Mutations of a nanobody modelled against a MerR family regulator

Target, a MerR family transcriptional regulator from Pseudomonadota (possibly one domain of it): MRVELTEVLWFDERHELSLRELAERSGLTETELHELVDSGVIAPVDPDRAPRHFRAECIVTAKTACRLRDDFELDAHGLTVALTLIDRVRDLEEQLRDLRAKLPRQVR

Starting nanobody, the binder: QVQLVESGGGLVQAGGSLRLSCAASGRTSDIHYTGWFRQAPGKEREIVGAINLESDKTYYADSVRGRVTISRDYAQNTVYLQMNSLKPEDTAVYYCAATTFDDDEIAFFKGAYLYWGQGTQVTVSS

Here is the predicted structure of the unmutated complex.
């Protein structure tokens, strides 16, 4: 852990969150998180290691799930579908942006 | 829907400076952070810095600390990235992005950003 002396946010890529910490930081229950993990929407750092731990980046997915649950009243199955599709859309959009950035004279 | 348009990229000699602009339009009232990211050839897109649009507090990656400044013009809905003391390793496509999340801790993750510009090339020659 590093004490920040500038306005740069703390980031320790080696820092991992327990399932309980991820639930507390996202607003999901541990039960809801378990379901997302079992479905593969949220993946632990090492699936063979117990207790399961998660990268801090998983907070983004978990907060998105919390927002979807609250805004659309989705159950666990609905959250799984929505998060899978959102992740796929975001991935495809990133690939498209990467390809467009490599086209130096693209004009419409 | 929010649209972001970057401008100000170009070719510059090492040691030089550039200012990039990110003009936002559309439903901008829900945006809490504007972030600057960059992607060098063959590398992952990485954060450069971000600004909290409510507090104007700025955040920077270690790789650029001391060499960049993010500022904004609230009246024009524009965020700037001032880059100084440019090095060849700063050569990349620079993107601005916006997120509706209001948490400082996730403003550094590219996955939190819903809206993205098309990118502007910055090339730093020796």
């Amino acid at each position: 852990m590093r004490v920040e002396l500038t306005e740069v946010l703390w980031f320790d890529e080696r820092h991992e969150l327990s399932l309980r910490e991820l639930a507390e930081r996202s607003g999901l229950t541990e039960t809801e998180l378990h379901e997302l993990v079992d479905s593969g929407v949220i993946a632990p750092v090492d699936p063979d290691r117990a207790p399961r731990h998660f990268r801090a980046e998983c907070i983004v997915t978990a907060k998105t799930a919390c927002r979807l649950r609250d805004d659309f009243e989705l159950d666990a199955h609905g959250l799984t579908v929505a998060l899978t599709l959102i992740d796929r859309v975001r991935d495809l959009e990133e690939q498209l942006r990467d390809l467009r950035a490599k086209l130096p004279r693209q004009v419409r | 829907q929010v649209q972001l348009v970057e401008s100000g990229g170009g070719l510059v000699q090492a040691g030089g400076s550039l200012r990039l602009s990110c003009a936002a339009s559309g439903r901008t009232s829900d945006i809490h952070y504007t972030g600057w990211f960059r992607q060098a050839p063959g590398k992952e897109r990485e954060i450069v810095g971000a600004i909290n649009l409510e507090s104007d507090k700025t955040y920077y990656a270690d790789s650029v600390r001391g060499r960049v400044t993010i500022s904004r013009d609230y009246a024009q809905n524009t965020v700037y990235l001032q880059m100084n003391s440019l090095k060849p390793e700063d050569t990349a496509v620079y993107y601005c992005a916006a997120t509706t999340f209001d948490d400082d801790e996730i403003a550094f993750f590219k996955g939190a950003y819903l809206y993205w510009g098309q990118g502007t090339q910055v090339t730093v020659s020796s």

The site combines a target loop around F11 with helices carrying a hydrophobic patch (A56, I59, V60) and many charged residues, including R25, K63 and R67. The binder engages it mainly through CDR3, while its framework residues R45 and W116 lie near target R97. Numbering runs sequentially along each chain and follows no antibody scheme. All structures and binding effects described here are computed, and none is measured.

Mutations are always in the binder, and lie in CDR3 unless noted. Each mutant is built on and compared with the baseline, the best design up to that point.

1. F101D and A112R put charges where F101 rests against target K63 and R67, and A112 against target V60. The pair is predicted to destabilize the complex severely. The model finds no reliable binding mode, perhaps because both positions need nonpolar contact, with the ring lying along the hydrocarbon stems of lysine and arginine.

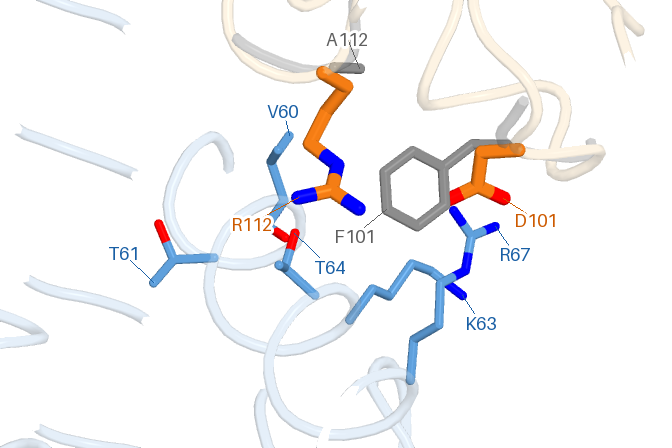
F101D and A112R overlaid on the baseline pose near target V60, K63 and R67, with old side chains gray, new ones orange and target residues blue. Throughout, dashed lines are the polar contacts of just the one model drawn; the discussion ignores those that don't recur across predictions.

2. T100K, E105G and K110I replace a hydrogen bond to target R67 and salt bridges to target R25 and E94, respectively. By the model, this mutant is far less likely to bind. Its placement is uncertain. Removing three polar contacts while setting a lysine beside an arginine could explain the loss.

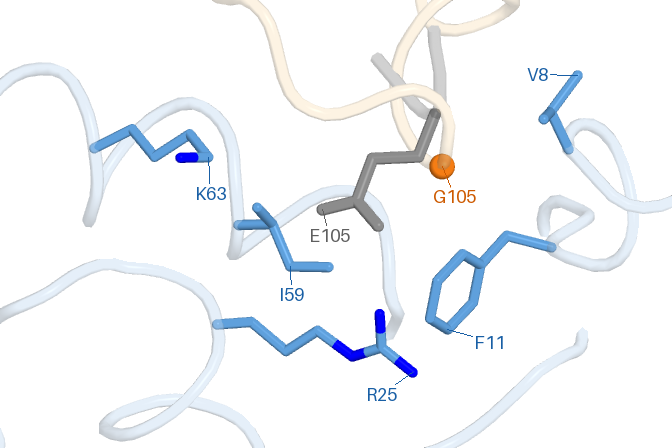
E105G with target F11, R25 and K63.

3. T99S and G111S alter a threonine with no lasting target contact and a glycine that grazes target V60 and R90. They are predicted to stabilize the complex, and both enter the baseline. S99 stays clear of the target, while S111 hydrogen bonds to target E57. That bond is a plausible source of the gain, though neither mutation is tested alone.

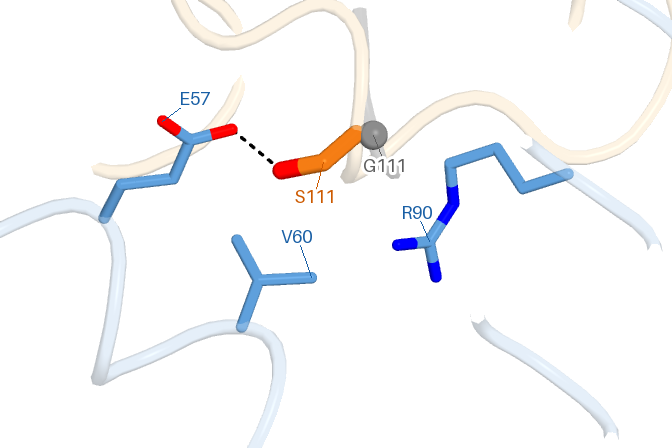
G111S with target E57, V60 and R90.

4. D104E, F108M and F109L come next. D104 has no steady partner, F108 lies on target W10, and F109 covers target A56, E57 and V60. The model rates the mutant more likely to bind, and all three are carried forward. The pose shifts: E104 brushes target V8 and W10, M108 keeps W10, and L109 meets F11, D12, E13 and A56. Binder E105 gains a backbone hydrogen bond with target F11 and a salt bridge to K63, and binder F101 reaches V60. Closer engagement of the target loop appears to outweigh losing the bond from binder S111 to E57 and the packing of binder A112 on V60.

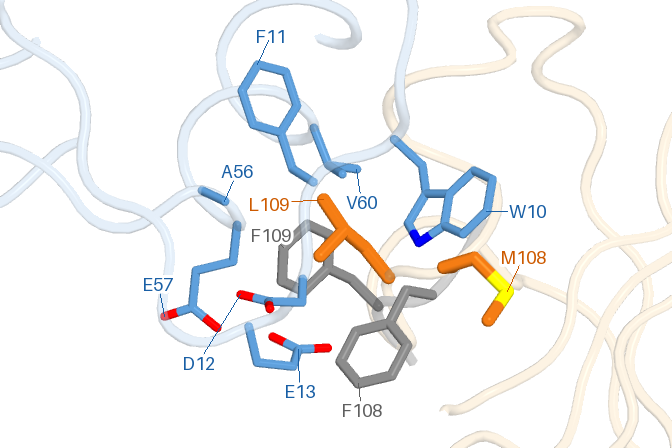
F109L and F108M with target W10, F11, D12, E13 and A56.

5. D103E lengthens a side chain that packs and pairs with target K63, and L114D replaces one that skims target R90. Predicted stability falls. E103 retains K63 and D114 forms a salt bridge to R90, but the binder shifts, its E105 leaving target F11 and its Y59 leaving W10. The extra ion pair seems poor compensation for these loop contacts.

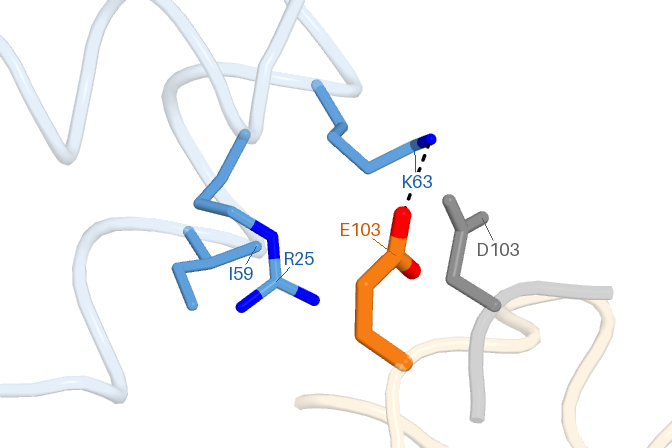
D103E with target R25, I59 and K63.

6. M108I introduces a branched side chain against target W10, and Y113G removes a ring with no persistent target contact. Binding becomes much less likely in the model, which cannot settle on a pose. Isoleucine may fit W10 poorly, or glycine may leave CDR3 too flexible.

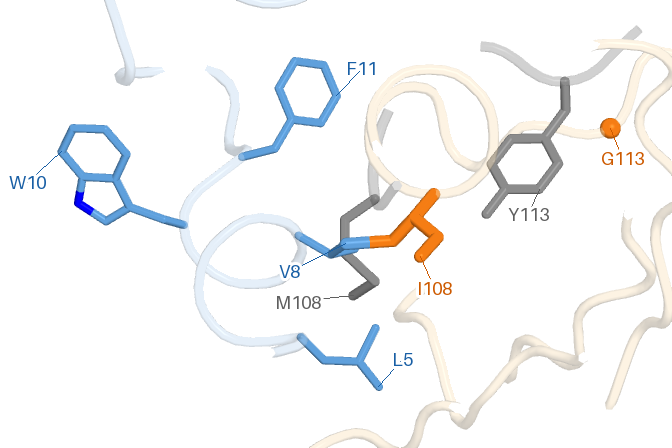
M108I and Y113G near target W10 and F11.

7. L109V shortens the leucine touching target F11, D12, E13 and A56, while Y113S again changes the tyrosine that lacks a steady partner. A large destabilization is predicted. In a displaced pose, V109 meets target L9 and V60, and S113 grazes R90. Binder Y33 and I47 move onto the target loop, but binder T100 loses R67 and F101 loses K63. Valine may be too short to hold the previous arrangement, although Y113S could also contribute.

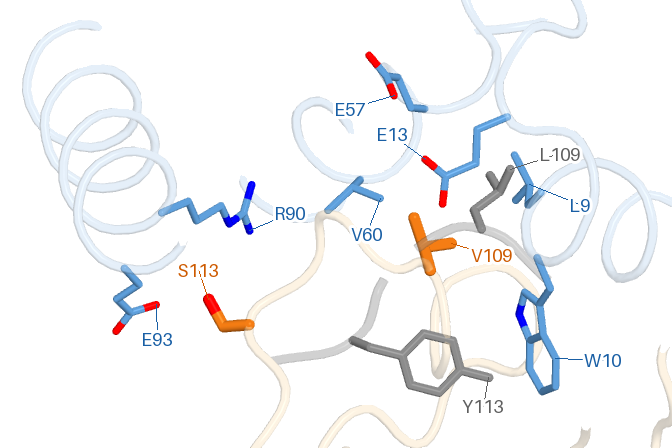
L109V and Y113S with target L9, V60 and R90.

8. E105Y, M108K and Y113E are combined. E105 contacts target F11 and pairs with R25 and K63, M108 rests on target W10, and Y113 has no regular partner. The mutant is predicted to be far less likely to bind. No dependable pose emerges. Losing the acid between two basic residues is one plausible cause among three simultaneous changes.

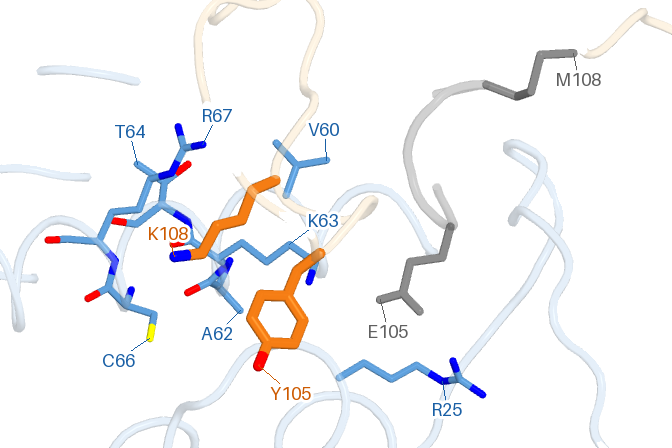
E105Y and M108K overlaid on the baseline pose near target R25, K63 and R67.

9. E105P replaces the same acid, and S111H enlarges a serine that now touches target V60 and bonds to R90 through its backbone. The two are predicted to destabilize the complex. P105 preserves the contacts with target F11 but forms neither salt bridge. H111 adds contacts with target E57 and R90, while binder I106 loses V60. The charge at 105 may be worth more than the added packing.

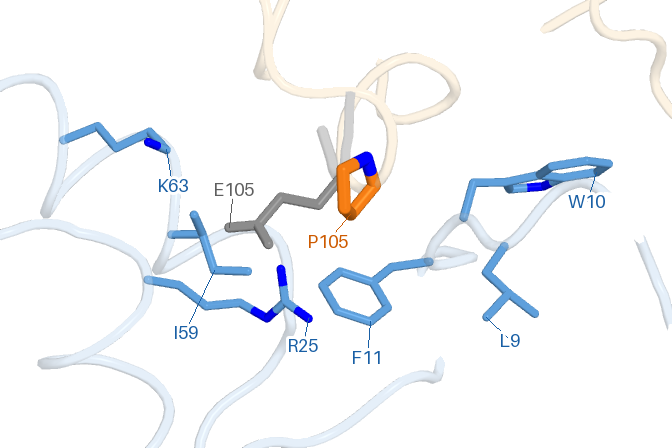
E105P with target F11, R25 and K63.

10. D103I exchanges an acidic partner of target K63 for a hydrophobic one, and Y113F removes the hydroxyl from a ring without steady target contact. By the model, binding is less likely. I103 still touches K63 and F113 gains no partner, but the salt bridges from binder positions 103 and 105 to K63 both disappear, probably at a cost. Binder Y59 also loses target W10, and I106 loses V60.

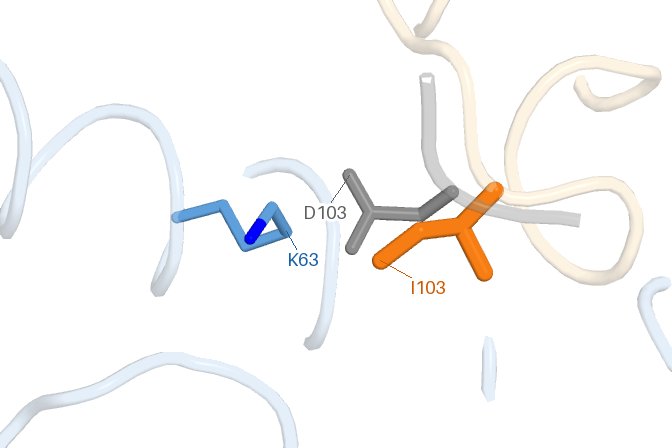
D103I with target K63.

11. T100K and Y113I change the threonine that hydrogen bonds to target R67 through both backbone and side chain, along with the noncontacting tyrosine. The complex is predicted to be strongly destabilized. As with the earlier T100K mutant, no convincing pose is found. Repulsion from R67 would fit both cases, though each includes other mutations.

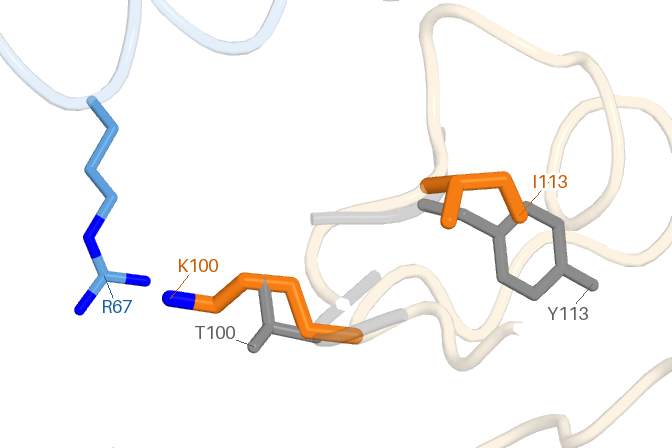
T100K and Y113I with target R67.

12. T100E offers an acid in place of the hydroxyl bonded to target R67, and Y113R adds a positive charge where there is no steady contact. The model finds this mutant much less likely to bind. The binder moves, R113 pairs with target E93, and E100 has no lasting partner. Binder F101 comes away from K63 and R67. A complementary charge at 100 apparently does not guarantee a contact, and the new pair at 113 may help draw CDR3 out of position.

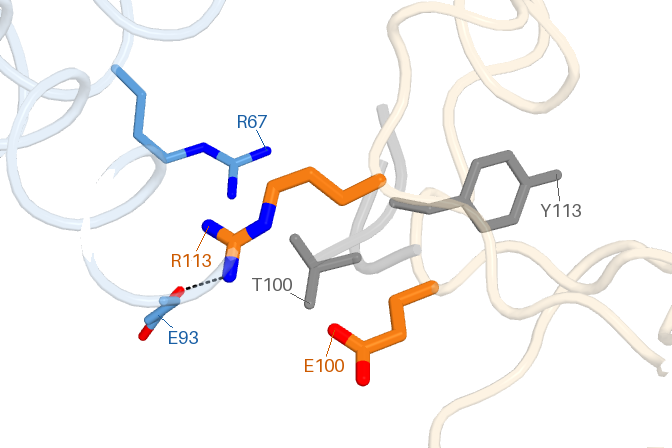
Y113R and T100E with target R67 and E93.

13. Y59M, in CDR2, replaces a ring lying on target W10, and E105D shortens the acid that contacts target F11, R25 and K63. Together they are predicted to stabilize the complex, and both join the baseline. Each new residue keeps its predecessor's contacts, and binder L109 additionally reaches target V60. A slightly snugger fit is possible, but the contacts explain little of the gain.

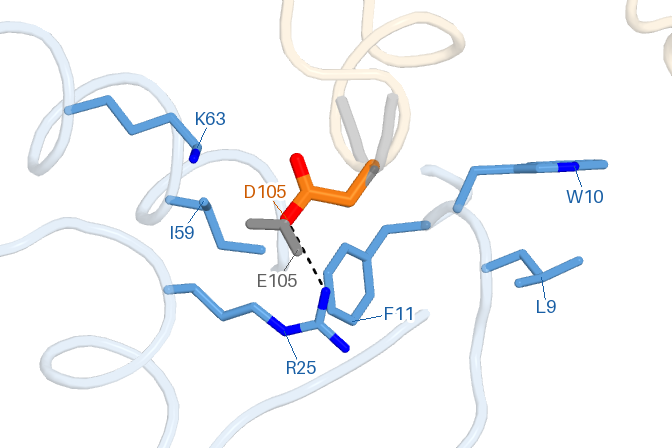
E105D with target F11, R25 and K63.

14. F101T, D103I and A112P affect the ring spanning target V60, K63 and R67, an acid paired with K63, and an alanine at the edge of V60. Predicted stability drops sharply, and the model yields no trustworthy pose. Since D103I caused no such collapse in mutant 10, the missing ring or the proline's backbone constraint is the likelier cause.

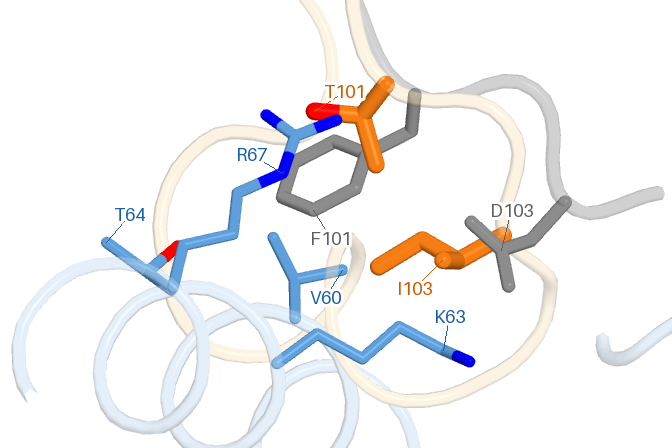
F101T and D103I overlaid on the baseline pose near target V60, K63 and R67.

15. T100S, F101Y and D105S alter, in order, the hydrogen-bonding partner of target R67, the ring on V60, K63 and R67, and the acid between R25 and K63. The result is less likely to bind, by the model. S100 keeps both bonds, and Y101 keeps its packing and adds a hydrogen bond to target T64. S105 holds target F11 but loses both salt bridges, and binder L109 loses F11 and V60. As with proline at 105, the missing charge is a reasonable suspect.

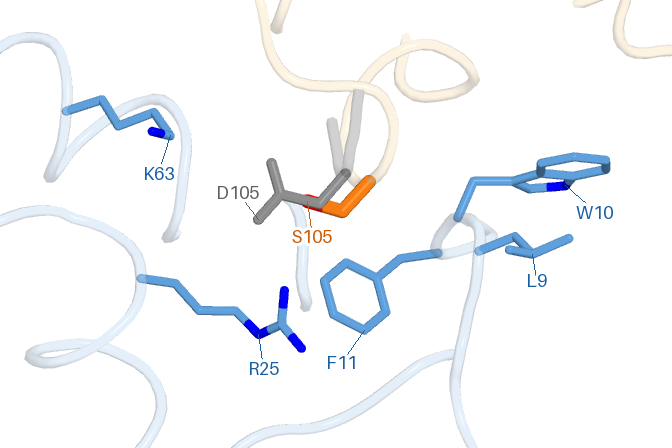
D105S with target F11, R25 and K63.

16. T100Y and F101D change both binder residues touching target R67, and M108F restores the original ring against target W10. The combination is predicted to destabilize the complex greatly. In a shifted pose, F108 keeps W10, Y100 has no steady contact, and D101 pairs with target K63 while binder D105 loses it. Binder D103 picks up target R25, and M59 leaves W10. One salt bridge seems unable to replace the broad packing of a ring at 101.

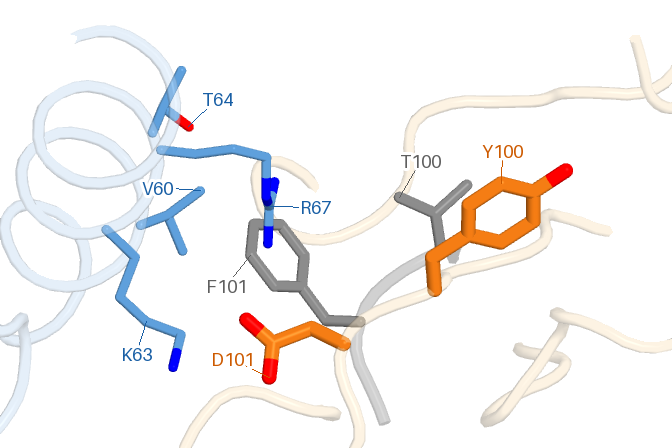
F101D and T100Y with target V60, K63 and R67.

17. M59Y (CDR2) and L109F restore starting residues, replacing a methionine on target W10 and a leucine spanning target F11, D12, E13, A56 and V60. Modelled binding becomes far less likely. The pose moves, with Y59 on target T6 and F109 back on A56, E57 and V60. Binder S111 regains E57, but D105 loses K63 and its backbone bond to F11. This largely undoes the shift in mutant 4, suggesting that leucine at 109 favors engagement of the target loop.

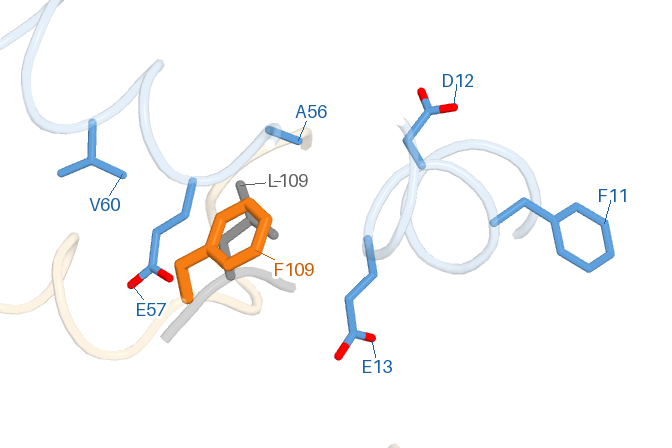
L109F with target F11, E13, A56, E57 and V60.

18. M59Y (CDR2) and D105E revert the residues contacting target W10 and target F11, R25 and K63, while T100D places a short acid at the position bonded to R67. The set is predicted to destabilize the complex. Y59 touches target V8 and W10, E105 keeps the same partners, and D100 adds a salt bridge to R67 while retaining the backbone bond. Binder L109 loses V60. Undoing mutant 13 could account for the decline, so the effect of D100 remains unresolved.

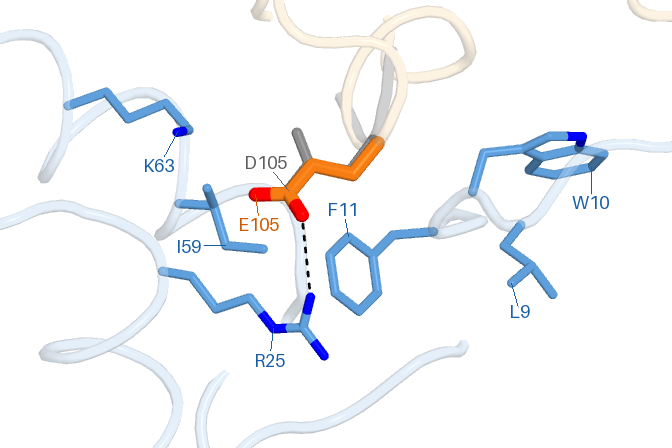
D105E with target F11, R25 and K63.

19. D103E extends the acid lying against target K63, and E104M replaces one that lightly touches target L9 and W10. The model predicts a large loss of stability. E103 keeps the salt bridge but not the packing, and M104 has no steady contact. Binder D105 loses K63 and its backbone bond to F11, and I106 loses V60. That backbone bond also disappears in mutant 5, hinting that a longer acid at 103 disturbs its neighbors.

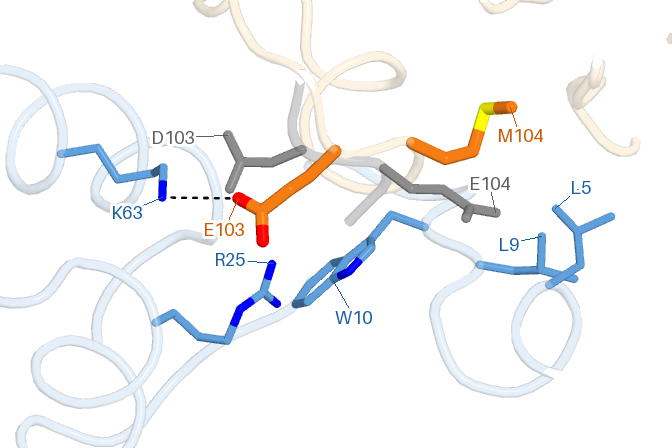
D103E and E104M with target L9, W10, R25 and K63.

The best design is mutant 13, which carries Y59M, T99S, D104E, E105D, F108M, F109L and G111S. It is predicted to be far more likely to bind than the starting nanobody, and its interface is modelled with confidence.

Final sequence: QVQLVESGGGLVQAGGSLRLSCAASGRTSDIHYTGWFRQAPGKEREIVGAINLESDKTMYADSVRGRVTISRDYAQNTVYLQMNSLKPEDTAVYYCAASTFDDEDIAMLKSAYLYWGQGTQVTVSS

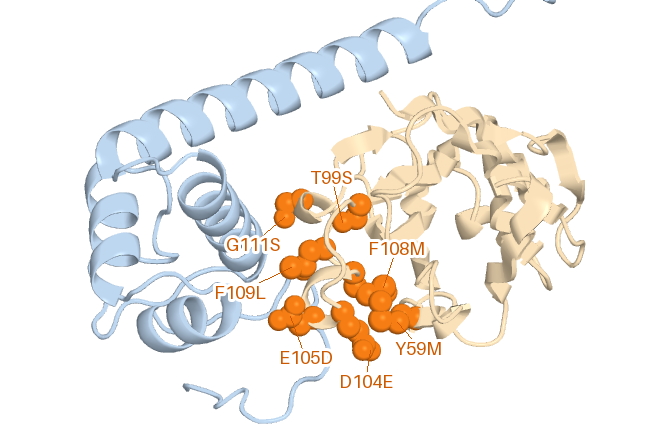
The final complex, with the target pale blue, the binder pale orange and side chains that differ from the start as orange spheres.

The predictions favor a binder that holds the target's loop and helices together, although the combined mutations leave individual preferences inferred. On the loop side, methionines at binder positions 59 and 108 rest on target W10, and the binder backbone at 105 and 110 bonds to target F11 and E13. Leucine at 109 bridges the loop and target A56 and V60, and designs with valine or phenylalanine there fare worse.

On the helical side, the model favors a small hydroxyl residue at binder position 100 for target R67, an aromatic ring at 101 across V60, K63 and R67, and short acids at 103 and 105 for K63 and R25. Binder I106 covers target I59 and V60, with a small serine at 111 also against V60.

The changes to avoid, by these predictions, are long or bulky side chains at 100, loss of the ring at 101, and neutral residues at 103 or 105. Binder Y113 is best retained, since every mutant replacing it is predicted to bind less well, for reasons its target contacts do not reveal. New salt bridges bring no predicted gain when they come at the expense of the contacts with target F11, K63 or R67.